Biochemist: The target is the subtilisin inhibitor domain-containing protein from Amycolatopsis acidiphila: MVVLPHAASAAEPEQALVHASPQNDCKLNVRAGADVGSTLLATLSCTNYTTCVSATDVPCGPYATGGVYTCVGSDGKQLTDNRWAEVAWRAPQKSYVAVGCAVFRA

The starting antibody Fv is: VH: QVQLQQSGAELMKPGASVKISCKATGYTFTDNYMEWVKQRPGHGLEWIGEIINYLDQTNYNEKFKGKATFTADTSSNTAYMQLSSLTSEDSAVYYCARSTRQIGNGGLYWGQGTSVTVSS VL: DIKMTQSPSSMYASLGERVTITCKASQDIYGFVSWFQQKPGKSPKTLIYRASRLADGVPSRFSGSGSGQDYSLTISSLEYEDMGIYYCLQRLQYPLTFGSGTKLEIK

Computed backbone of the complex, before any changes:
């Protein structure tokens, strides 16, 4: 975890962090497109992270609709979904993670 | 504190292009980006797209691909939208609006609008 | 695309009256809706974001509520300065889409 410096009297707003989940073996693929068949750029863990591209009040949203994927959701049950979050992995290259398989933290 | 100052009204002929500017003050460029919105009487508000200048990325509403092009100049804190091949359907008020990736600030801060009138 | 169906399209209300405007999304949007006010001749102003969070500087007579596909904006006691057009916006997925607007007039 990286702690950013800031002035003692004011805190800078923080970006949402994107991590893998323990329920998915602490692996989260970062892909070049919103599809499981697209180029794999990296695999995040439960301890390293990336950040959201846009609005943080929708966790890493708005979402792109893309290819269907399956993983274990936050409730511990199998999840099938098609929503993909844009992440700031290696700008200007666009990159995506599967929303339902990720953990979003402040 | 956030202020968005848009360029002035434009009277244009069909087939021409126009470039609207939106100068931002009062925020950090590293965590804020720009939305573009069209307003016509009878059509309400339409999202044109966004430019995420700190990542050099854009997202366009498919309806406006080929019509609108977004650019930005980070040194002057100014975002731009160019509209090409103007028709009467492009007559509208166009807004820029500041959006943020920062947690806890989900509101849009709107510019004053730029009226574009396309007449033959 | 997520369609936002806003109602009513227009309405008249008296000063001090409680006013409610609704938006129905074509799918669950998990509270990721914002509400805007546009006074005549002015640009839109954010009132509510994330369904129920009051934007800075917005009077407390404004509130938002809802879940799933159904959301509402309420003005607890209408004031003359509240005349204008109100819009909802979903921010869950691309493309961002607005409701068609509700024109609020005071009788």
């Amino acid at each position: 975890m990286v702690v950013l410096p800031h002035a003692a009297s004011a805190a800078e707003p923080e970006q949402a962090l994107v991590h893998a989940s323990p329920q998915n073996d602490c692996k989260l693929n970062v892909r070049a497109g919103a599809d499981v068949g697209s180029t794999l750029l990296a695999t995040l863990s439960c301890t390293n992270y990336t950040t959201c591209v846009s609005a943080t009040d929708v966790p890493c949203g708005p979402y792109a609709t893309g290819g269907v994927y399956t993983c274990v959701g936050s409730d511990g049950k199998q999840l099938t979904d098609n929503r993909w979050a844009e992440v700031a992995w290696r700008a200007p290259q666009k990159s995506y993670v599967a929303v339902g398989c990720a953990v979003f933290r402040a | 504190q956030v202020q968005l100052q848009q360029s002035g009204a434009e009277l244009m002929k069909p087939g021409a292009s126009v470039k609207i500017s939106c100068k931002a003050t009062g925020y950090t460029f590293t965590d804020n980006y720009m939305e573009w919105v069209k307003q016509r009487p009878g059509h309400g508000l339409e999202w044109i797209g966004e430019i995420i200048n700190y990542l050099d990325q854009t997202n366009y509403n498919e309806k406006f691909k080929g019509k609108a092009t977004f650019t930005a100049d980070t040194s002057s804190n100014t975002a731009y939208m160019q509209l090409s091949s103007l028709t009467s359907e492009d007559s509208a008020v166009y807004y820029c609006a500041r959006s943020t990736r920062q947690i806890g600030n989900g509101g849009l801060y709107w510019g004053q609008g730029t009226s574009v009138t396309v007449s033959s | 695309d997520i369609k936002m169906t806003q109602s009513p399209s227009s309405m008249y209300a008296s000063l001090g009256e409680r006013v409610t405007i609704t938006c129905k999304a074509s799918q669950d949007i998990y509270g990721f809706v914002s509400w805007f006010q546009q006074k005549p001749g002015k640009s839109p102003k954010t009132l509510i974001y994330r369904a129920s969070r009051l934007a800075d500087g917005v009077p407390s007579r404004f509130s938002g509520s809802g879940s799933g596909q159904d959301y509402s904006l309420t003005i607890s006691s209408l004031e003359y300065e509240d005349m204008g057009i109100y819009y909802c916006l979903q921010r869950l997925q691309y493309p961002l889409t607005f409701g068609s607007g509700t024109k609020l007039e005071i009788k």

Structural biologist: Every structure and outcome here is predicted, and none rests on a binding measurement.

Biochemist: Numbering each chain sequentially, what comes of VH leucine 55 to tyrosine with VH arginine 101 to isoleucine?

Structural biologist: Leu55 rests against target Val53, Ala88 and Ala91, and Arg101 against Gln15 and Ser54. The pair ranks far worse. It has no reliable placement, so contacts cannot explain why.

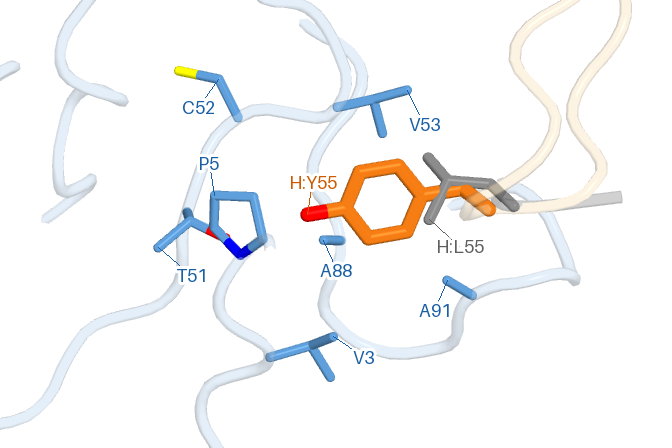
VH leucine 55 to tyrosine near target Val53, Ala88 and Ala91, with the old side chain gray, the new orange and the target blue. Only one of the repeated predictions is pictured each time, with dashes for its possible hydrogen bonds; the text goes by what most predictions agree on, which may be fewer bonds.

Biochemist: And VH serine 99 to arginine with VL glutamine 93 to isoleucine?

Structural biologist: Ser99 has no steady contact, while Gln93 touches target Tyr63. This is a large predicted gain and becomes the running best. The pose shifts: Arg99 hydrogen-bonds to target Ser54 and touches Thr56, and Ile93 meets both Tyr63 and Arg83. Longer reach at 99 and nonpolar packing at 93 may both help.

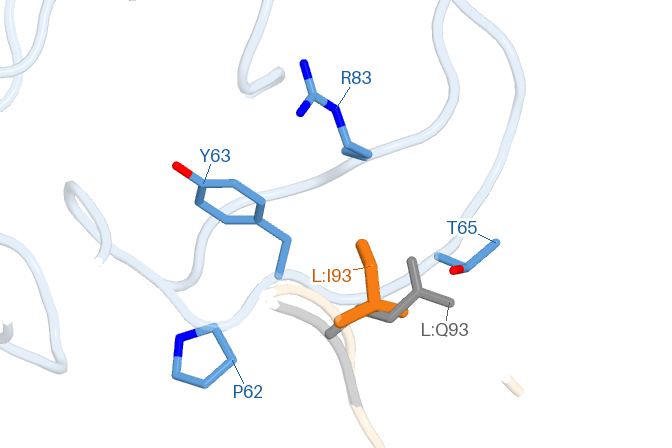
VL glutamine 93 to isoleucine beside target Tyr63 and Arg83.

Biochemist: What about VH arginine 99 to lysine with VL phenylalanine 32 to tyrosine?

Structural biologist: Arg99 engages target Ser54 and Thr56, and Phe32 lies along Asp57, Val58 and Pro59. The variant ranks worse. Tyr32 keeps its neighbours, but Lys99 loses the Ser54 hydrogen bond, suggesting that positive charge cannot replace arginine's geometry.

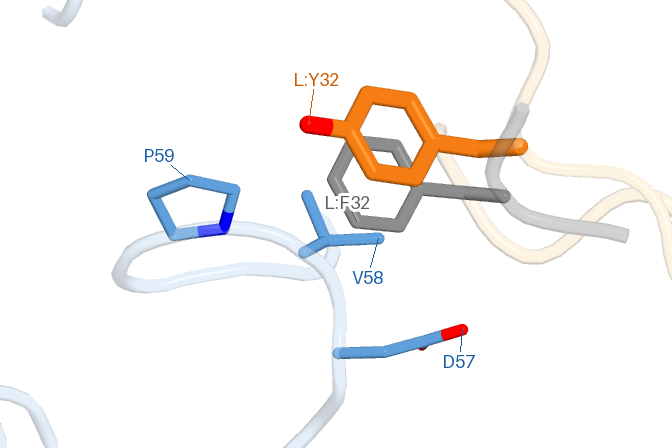
VL phenylalanine 32 to tyrosine by target Asp57, Val58 and Pro59.

Biochemist: How does VH leucine 55 to tryptophan fare with VL arginine 91 to valine?

Structural biologist: Leu55 covers the target's Val53 patch, and Arg91 forms a salt bridge with Asp57. The predicted loss is large. Trp55 adds target Pro92, but nearby VH contacts disappear, and Val91 only grazes Val58 and Pro62. Losing the salt bridge is a likely cost, though tryptophan's bulk may contribute.

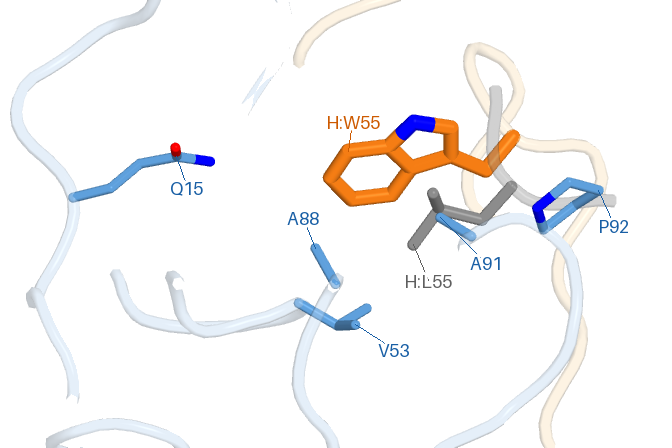
VH leucine 55 to tryptophan among target Val53, Ala88, Ala91 and Pro92.

Biochemist: Take VH arginine 99 to isoleucine with VL tyrosine 94 to threonine.

Structural biologist: Arg99 bonds to target Ser54, while Tyr94 lies against Pro62 and Tyr63, bonding backbone to backbone with the latter. This ranks far worse, without a trustworthy pose. Removing a hydrogen-bond donor and a ring together may leave too little to anchor it.

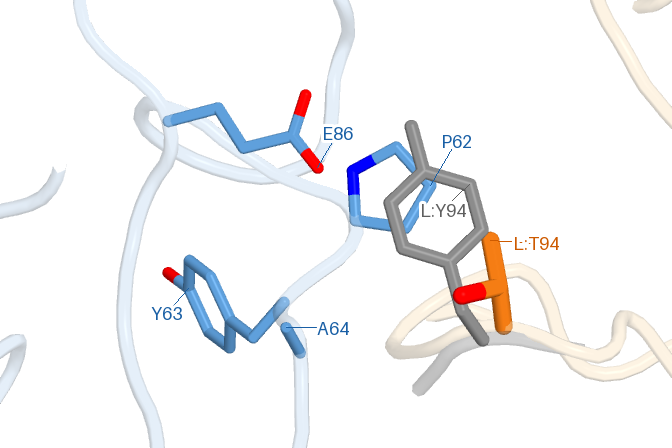
VL tyrosine 94 to threonine, overlaid on the earlier pose near target Pro62 and Tyr63.

Biochemist: And VH aspartate 31 to glutamate with VL leucine 92 to phenylalanine?

Structural biologist: Asp31 has no steady partner here, and Leu92 meets target Tyr63 through packing and a backbone hydrogen bond. The ranking is essentially unchanged. Glu31 stays unengaged, while Phe92 keeps those contacts and adds target Arg83, to no evident benefit.

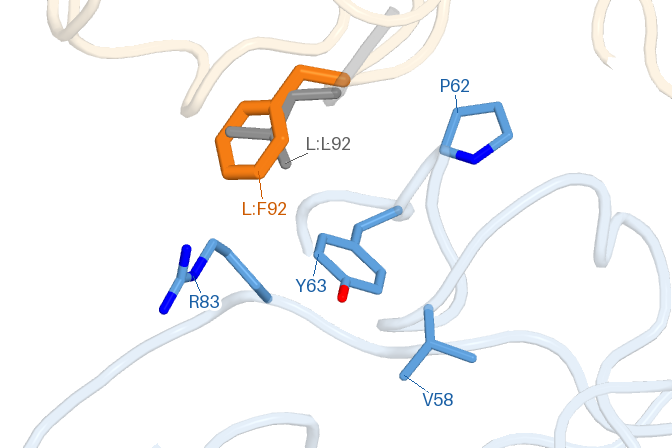
VL leucine 92 to phenylalanine beside target Tyr63 and Arg83.

Biochemist: What about VH tyrosine 33 to alanine with VL tyrosine 94 to threonine?

Structural biologist: Tyr33 brushes target Ser54 and Ala55, and Tyr94 covers Pro62 and Tyr63. A large predicted loss follows. The pose shifts, Ala33 makes no steady contact, and Thr94 keeps Pro62 and the backbone bond but loses packing against Tyr63. Either ring could matter.

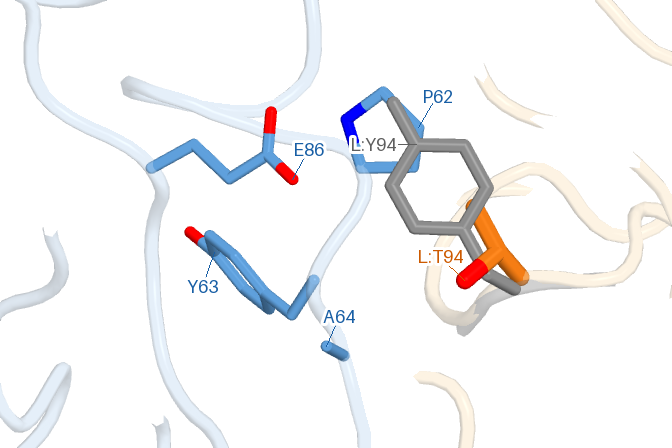
VL tyrosine 94 to threonine near target Pro62, Tyr63 and Ala64.

Biochemist: Suppose we pair VL leucine 92 to phenylalanine with VL tyrosine 94 to tryptophan.

Structural biologist: Both original residues touch target Tyr63 and bond to its backbone. The pair ranks far worse. Phe92 adds target Arg83 and Trp94 adds Ala64, but VH Asn59 loses its hydrogen bond to Glu86. Since Phe92 is tolerated in the previous pairing, tryptophan is the likelier cause, perhaps through crowding.

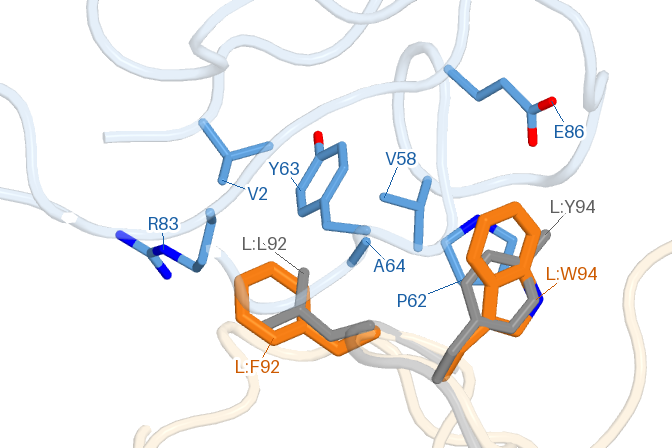
VL leucine 92 to phenylalanine and tyrosine 94 to tryptophan around target Pro62, Tyr63, Ala64 and Arg83.

Biochemist: What of VL phenylalanine 32 to tyrosine with VL arginine 50 to serine?

Structural biologist: Phe32 lines the target from Asp57 to Pro59, and Arg50 only skims Asp57. This ranks better, and both mutations join the running best. Tyr32 keeps its contacts, Ser50 hydrogen-bonds to target Asp57, and VH Tyr33 gains a bond to Ala55's backbone. A short hydroxyl side chain may suit this aspartate, though neither mutation is isolated.

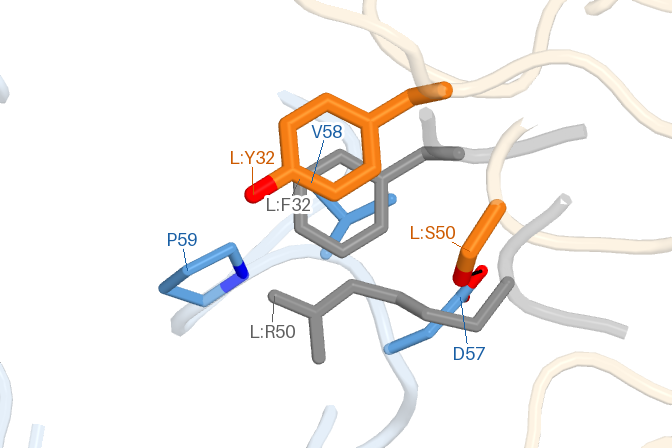
VL phenylalanine 32 to tyrosine and arginine 50 to serine by target Asp57, Val58 and Pro59.

Biochemist: And VH asparagine 59 to serine with VL serine 50 to asparagine?

Structural biologist: Asn59 hydrogen-bonds to target Lys94, and Ser50 to Asp57. The result is a predicted loss. Ser59 keeps its bond, but Asn50 merely touches Asp57, and VH Gly104 loses its backbone bond to Thr56. The larger amide may fit less well than serine.

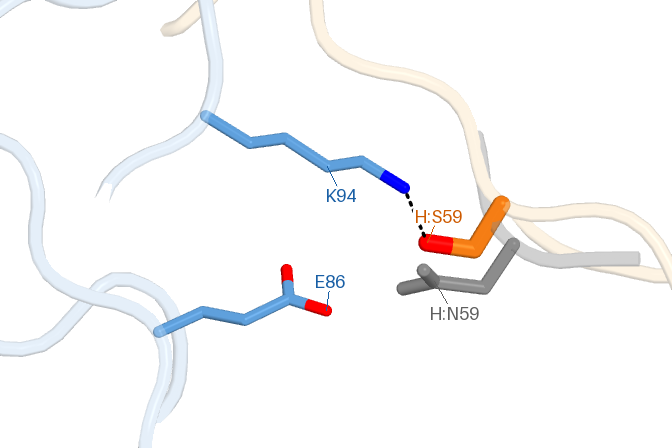
VH asparagine 59 to serine near target Glu86 and Lys94.

Biochemist: How about VH leucine 55 to tyrosine with VH arginine 101 to lysine?

Structural biologist: Leu55 sits on its nonpolar patch, and Arg101 now touches target Pro13. The variant ranks about level. Tyr55 keeps the patch and hydrogen-bonds to target Gln15 and Thr51, while Lys101 disengages and VH Tyr54 loses its bond to Val53. Tyrosine can evidently fit, so it alone is unlikely to explain the first round.

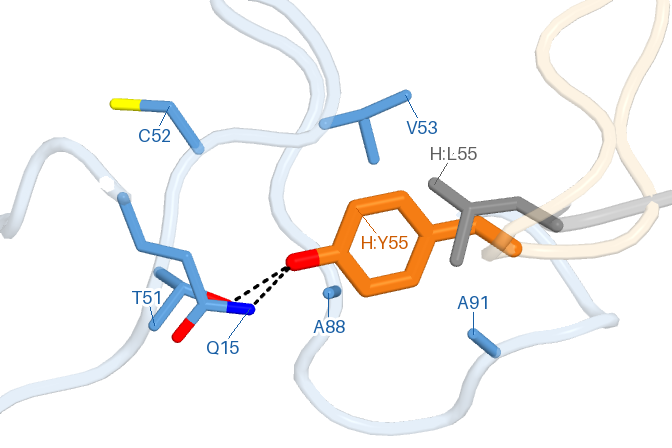
VH leucine 55 to tyrosine among target Gln15, Thr51, Val53, Ala88 and Ala91.

Biochemist: Consider VH tyrosine 33 to alanine with VL tyrosine 94 to isoleucine.

Structural biologist: Tyr33 now bonds to the backbone of target Val53 and Ala55 and touches Ser54 and Thr56, while Tyr94 covers Pro62 and Tyr63. This ranks worse. Ala33 loses all those contacts, and Ile94, like threonine, gives up packing against Tyr63. Smaller side chains probably cannot span these surfaces.

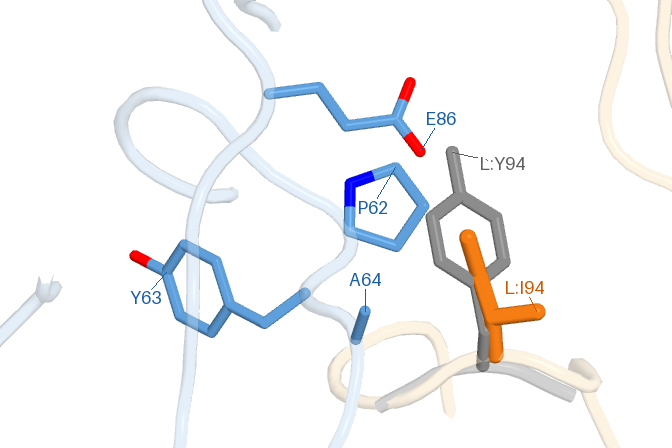
VL tyrosine 94 to isoleucine near target Pro62 and Tyr63.

Biochemist: And VH arginine 101 to glutamine with VH isoleucine 103 to valine?

Structural biologist: Arg101 touches target Pro13, and Ile103 meets Glu14, Ala16 and Ala106. There is no clear predicted change. Gln101 grazes target Glu14, while Val103 keeps a backbone bond to Glu14 and trades Ala16 for Ala55. This area seems forgiving, even though VH Tyr33 loses its hydrogen bonds.

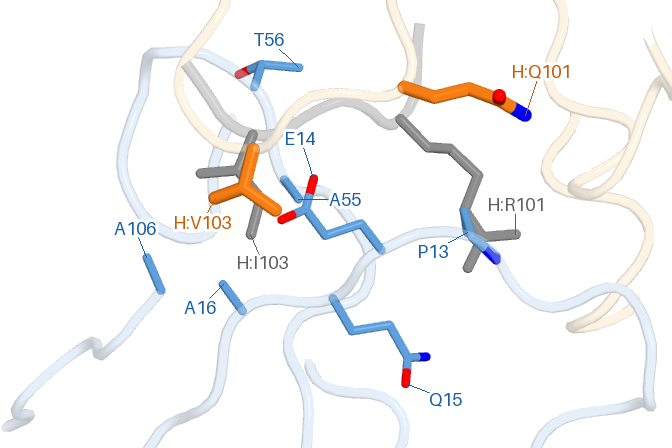
VH arginine 101 to glutamine and isoleucine 103 to valine near target Pro13, Glu14, Ala16, Ala55 and Ala106.

Biochemist: What happens with VH leucine 55 to phenylalanine and VL tyrosine 94 to asparagine?

Structural biologist: Leu55 covers target Val53, Ala88 and Ala91, and Tyr94 covers Pro62 and Tyr63. They give a large predicted loss, and the docking is uncertain. Since position 55 can accept a ring, I suspect the small polar residue at 94.

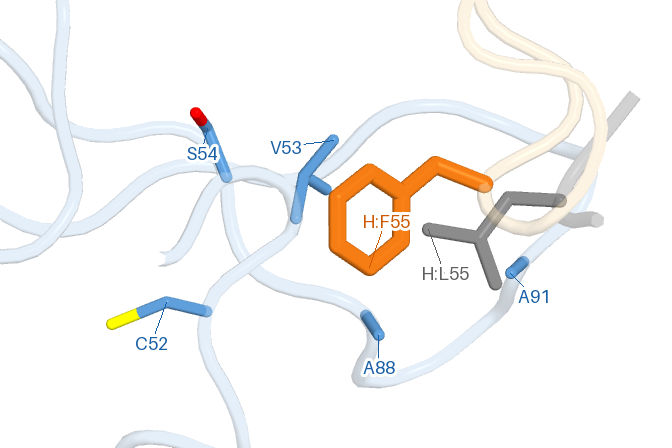
VH leucine 55 to phenylalanine, overlaid on the earlier pose near target Val53, Ala88 and Ala91.

Biochemist: And VH asparagine 32 to leucine with VH glycine 104 to aspartate?

Structural biologist: Asn32 has no steady contact, whereas Gly104 bonds backbone to backbone with target Thr56. The design ranks far worse. Neither new residue engages, and VH Arg99 loses its bond to target Ser54. Glycine may allow a close approach that aspartate prevents, although Leu32 could also disturb its own loop.

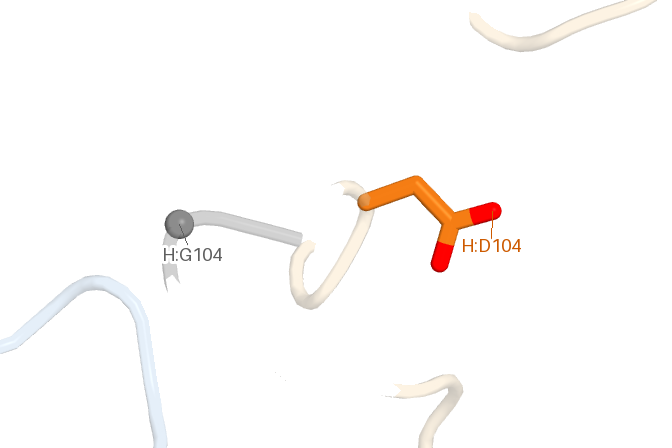
VH glycine 104 to aspartate, with the old binder overlaid on the new pose.

Biochemist: What about VL tyrosine 32 to glutamate with VL leucine 92 to arginine?

Structural biologist: Tyr32 lies along target Asp57, Val58 and Pro59, and Leu92 against Tyr63. Here the predicted loss is large, with no dependable pose. Like charges may repel, since Glu32 would approach target Asp57 and Arg92 would approach Arg83.

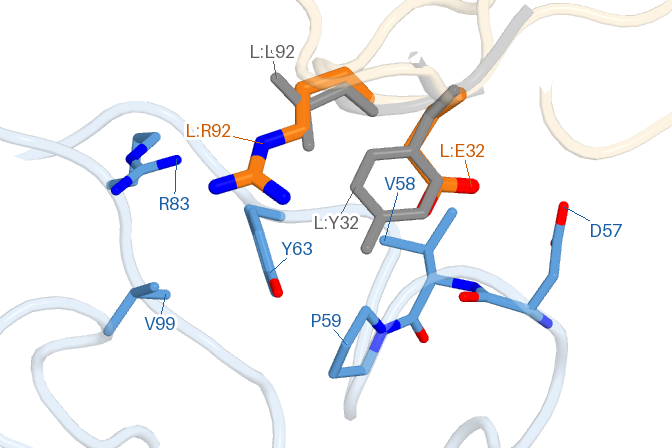
VL tyrosine 32 to glutamate and leucine 92 to arginine, overlaid on the earlier pose near target Asp57, Tyr63 and Arg83.

Biochemist: Take VH tyrosine 54 to arginine with VH arginine 101 to asparagine.

Structural biologist: Tyr54 bonds to target Val53's backbone, and Arg101 touches Pro13. The ranking hardly moves. Arg54 now meets Pro13, perhaps compensating, while Asn101 only brushes Pro13 and Glu14.

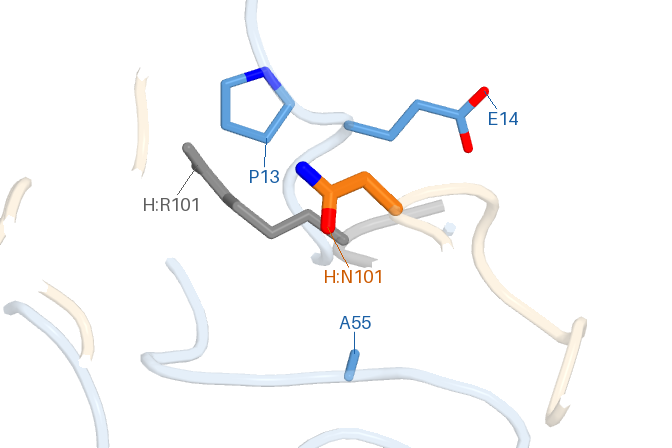
VH arginine 101 to asparagine near target Pro13 and Glu14.

Biochemist: And VH asparagine 59 to glutamate with VH arginine 99 to serine?

Structural biologist: Asn59 bonds to target Lys94, and Arg99 engages Ser54 and Thr56. This ranks far worse. Glu59 forms a salt bridge with Lys94 but sits close to the target's Glu86, and Ser99 has no steady contact. Repulsion and lost reach could both contribute.

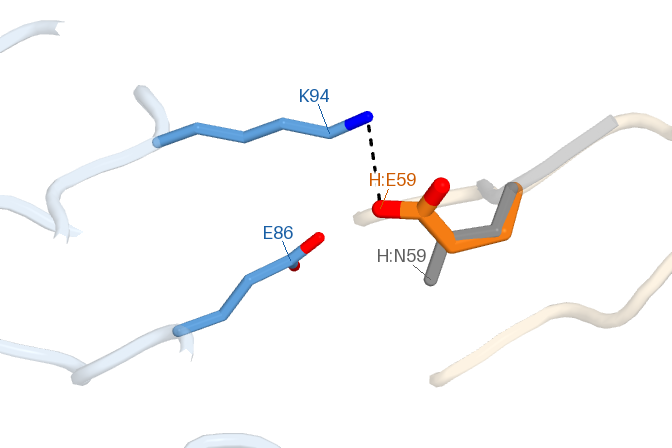
VH asparagine 59 to glutamate near target Glu86 and Lys94.

Biochemist: Which design is best overall?

Structural biologist: The one carrying VH Arg99 with VL Tyr32, Ser50 and Ile93. It ranks far better than the start, and its predicted interface is confident: VH: QVQLQQSGAELMKPGASVKISCKATGYTFTDNYMEWVKQRPGHGLEWIGEIINYLDQTNYNEKFKGKATFTADTSSNTAYMQLSSLTSEDSAVYYCARRTRQIGNGGLYWGQGTSVTVSS VL: DIKMTQSPSSMYASLGERVTITCKASQDIYGYVSWFQQKPGKSPKTLIYSASRLADGVPSRFSGSGSGQDYSLTISSLEYEDMGIYYCLQRLIYPLTFGSGTKLEIK

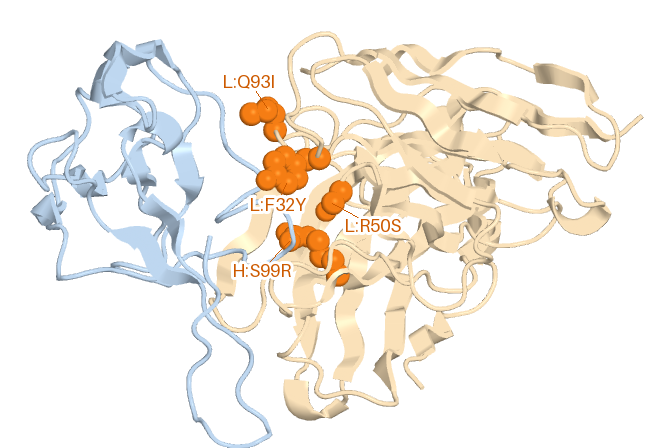
The final complex, with the target pale blue, the binder pale orange and the mutated side chains as orange spheres.

Biochemist: So what does this target want?

Structural biologist: The predictions favor close, polar contact with target Val53 through Asp57. That means arginine at VH 99 for Ser54, tyrosine at VH 33 for the nearby backbone, and glycine at VH 104 beside Thr56. Target Asp57 is served by arginine at VL 91 and serine at VL 50, with an aromatic ring at VL 32 alongside.

Around target Pro62 and Tyr63, they favor tyrosine at VL 94 and nonpolar residues at VL 92 and 93. Leucine at VH 55 suffices for the Val53 patch, and neutral asparagine at VH 59 suits Lys94. VH 101 accepts several polar side chains.

They disfavor shortening VH 99, replacing VL Tyr94, and placing like charges near target Asp57, Arg83 or Glu86. Extra contacts from larger rings bring no predicted gain in themselves. Because the mutations come in pairs, each single-residue preference remains an inference.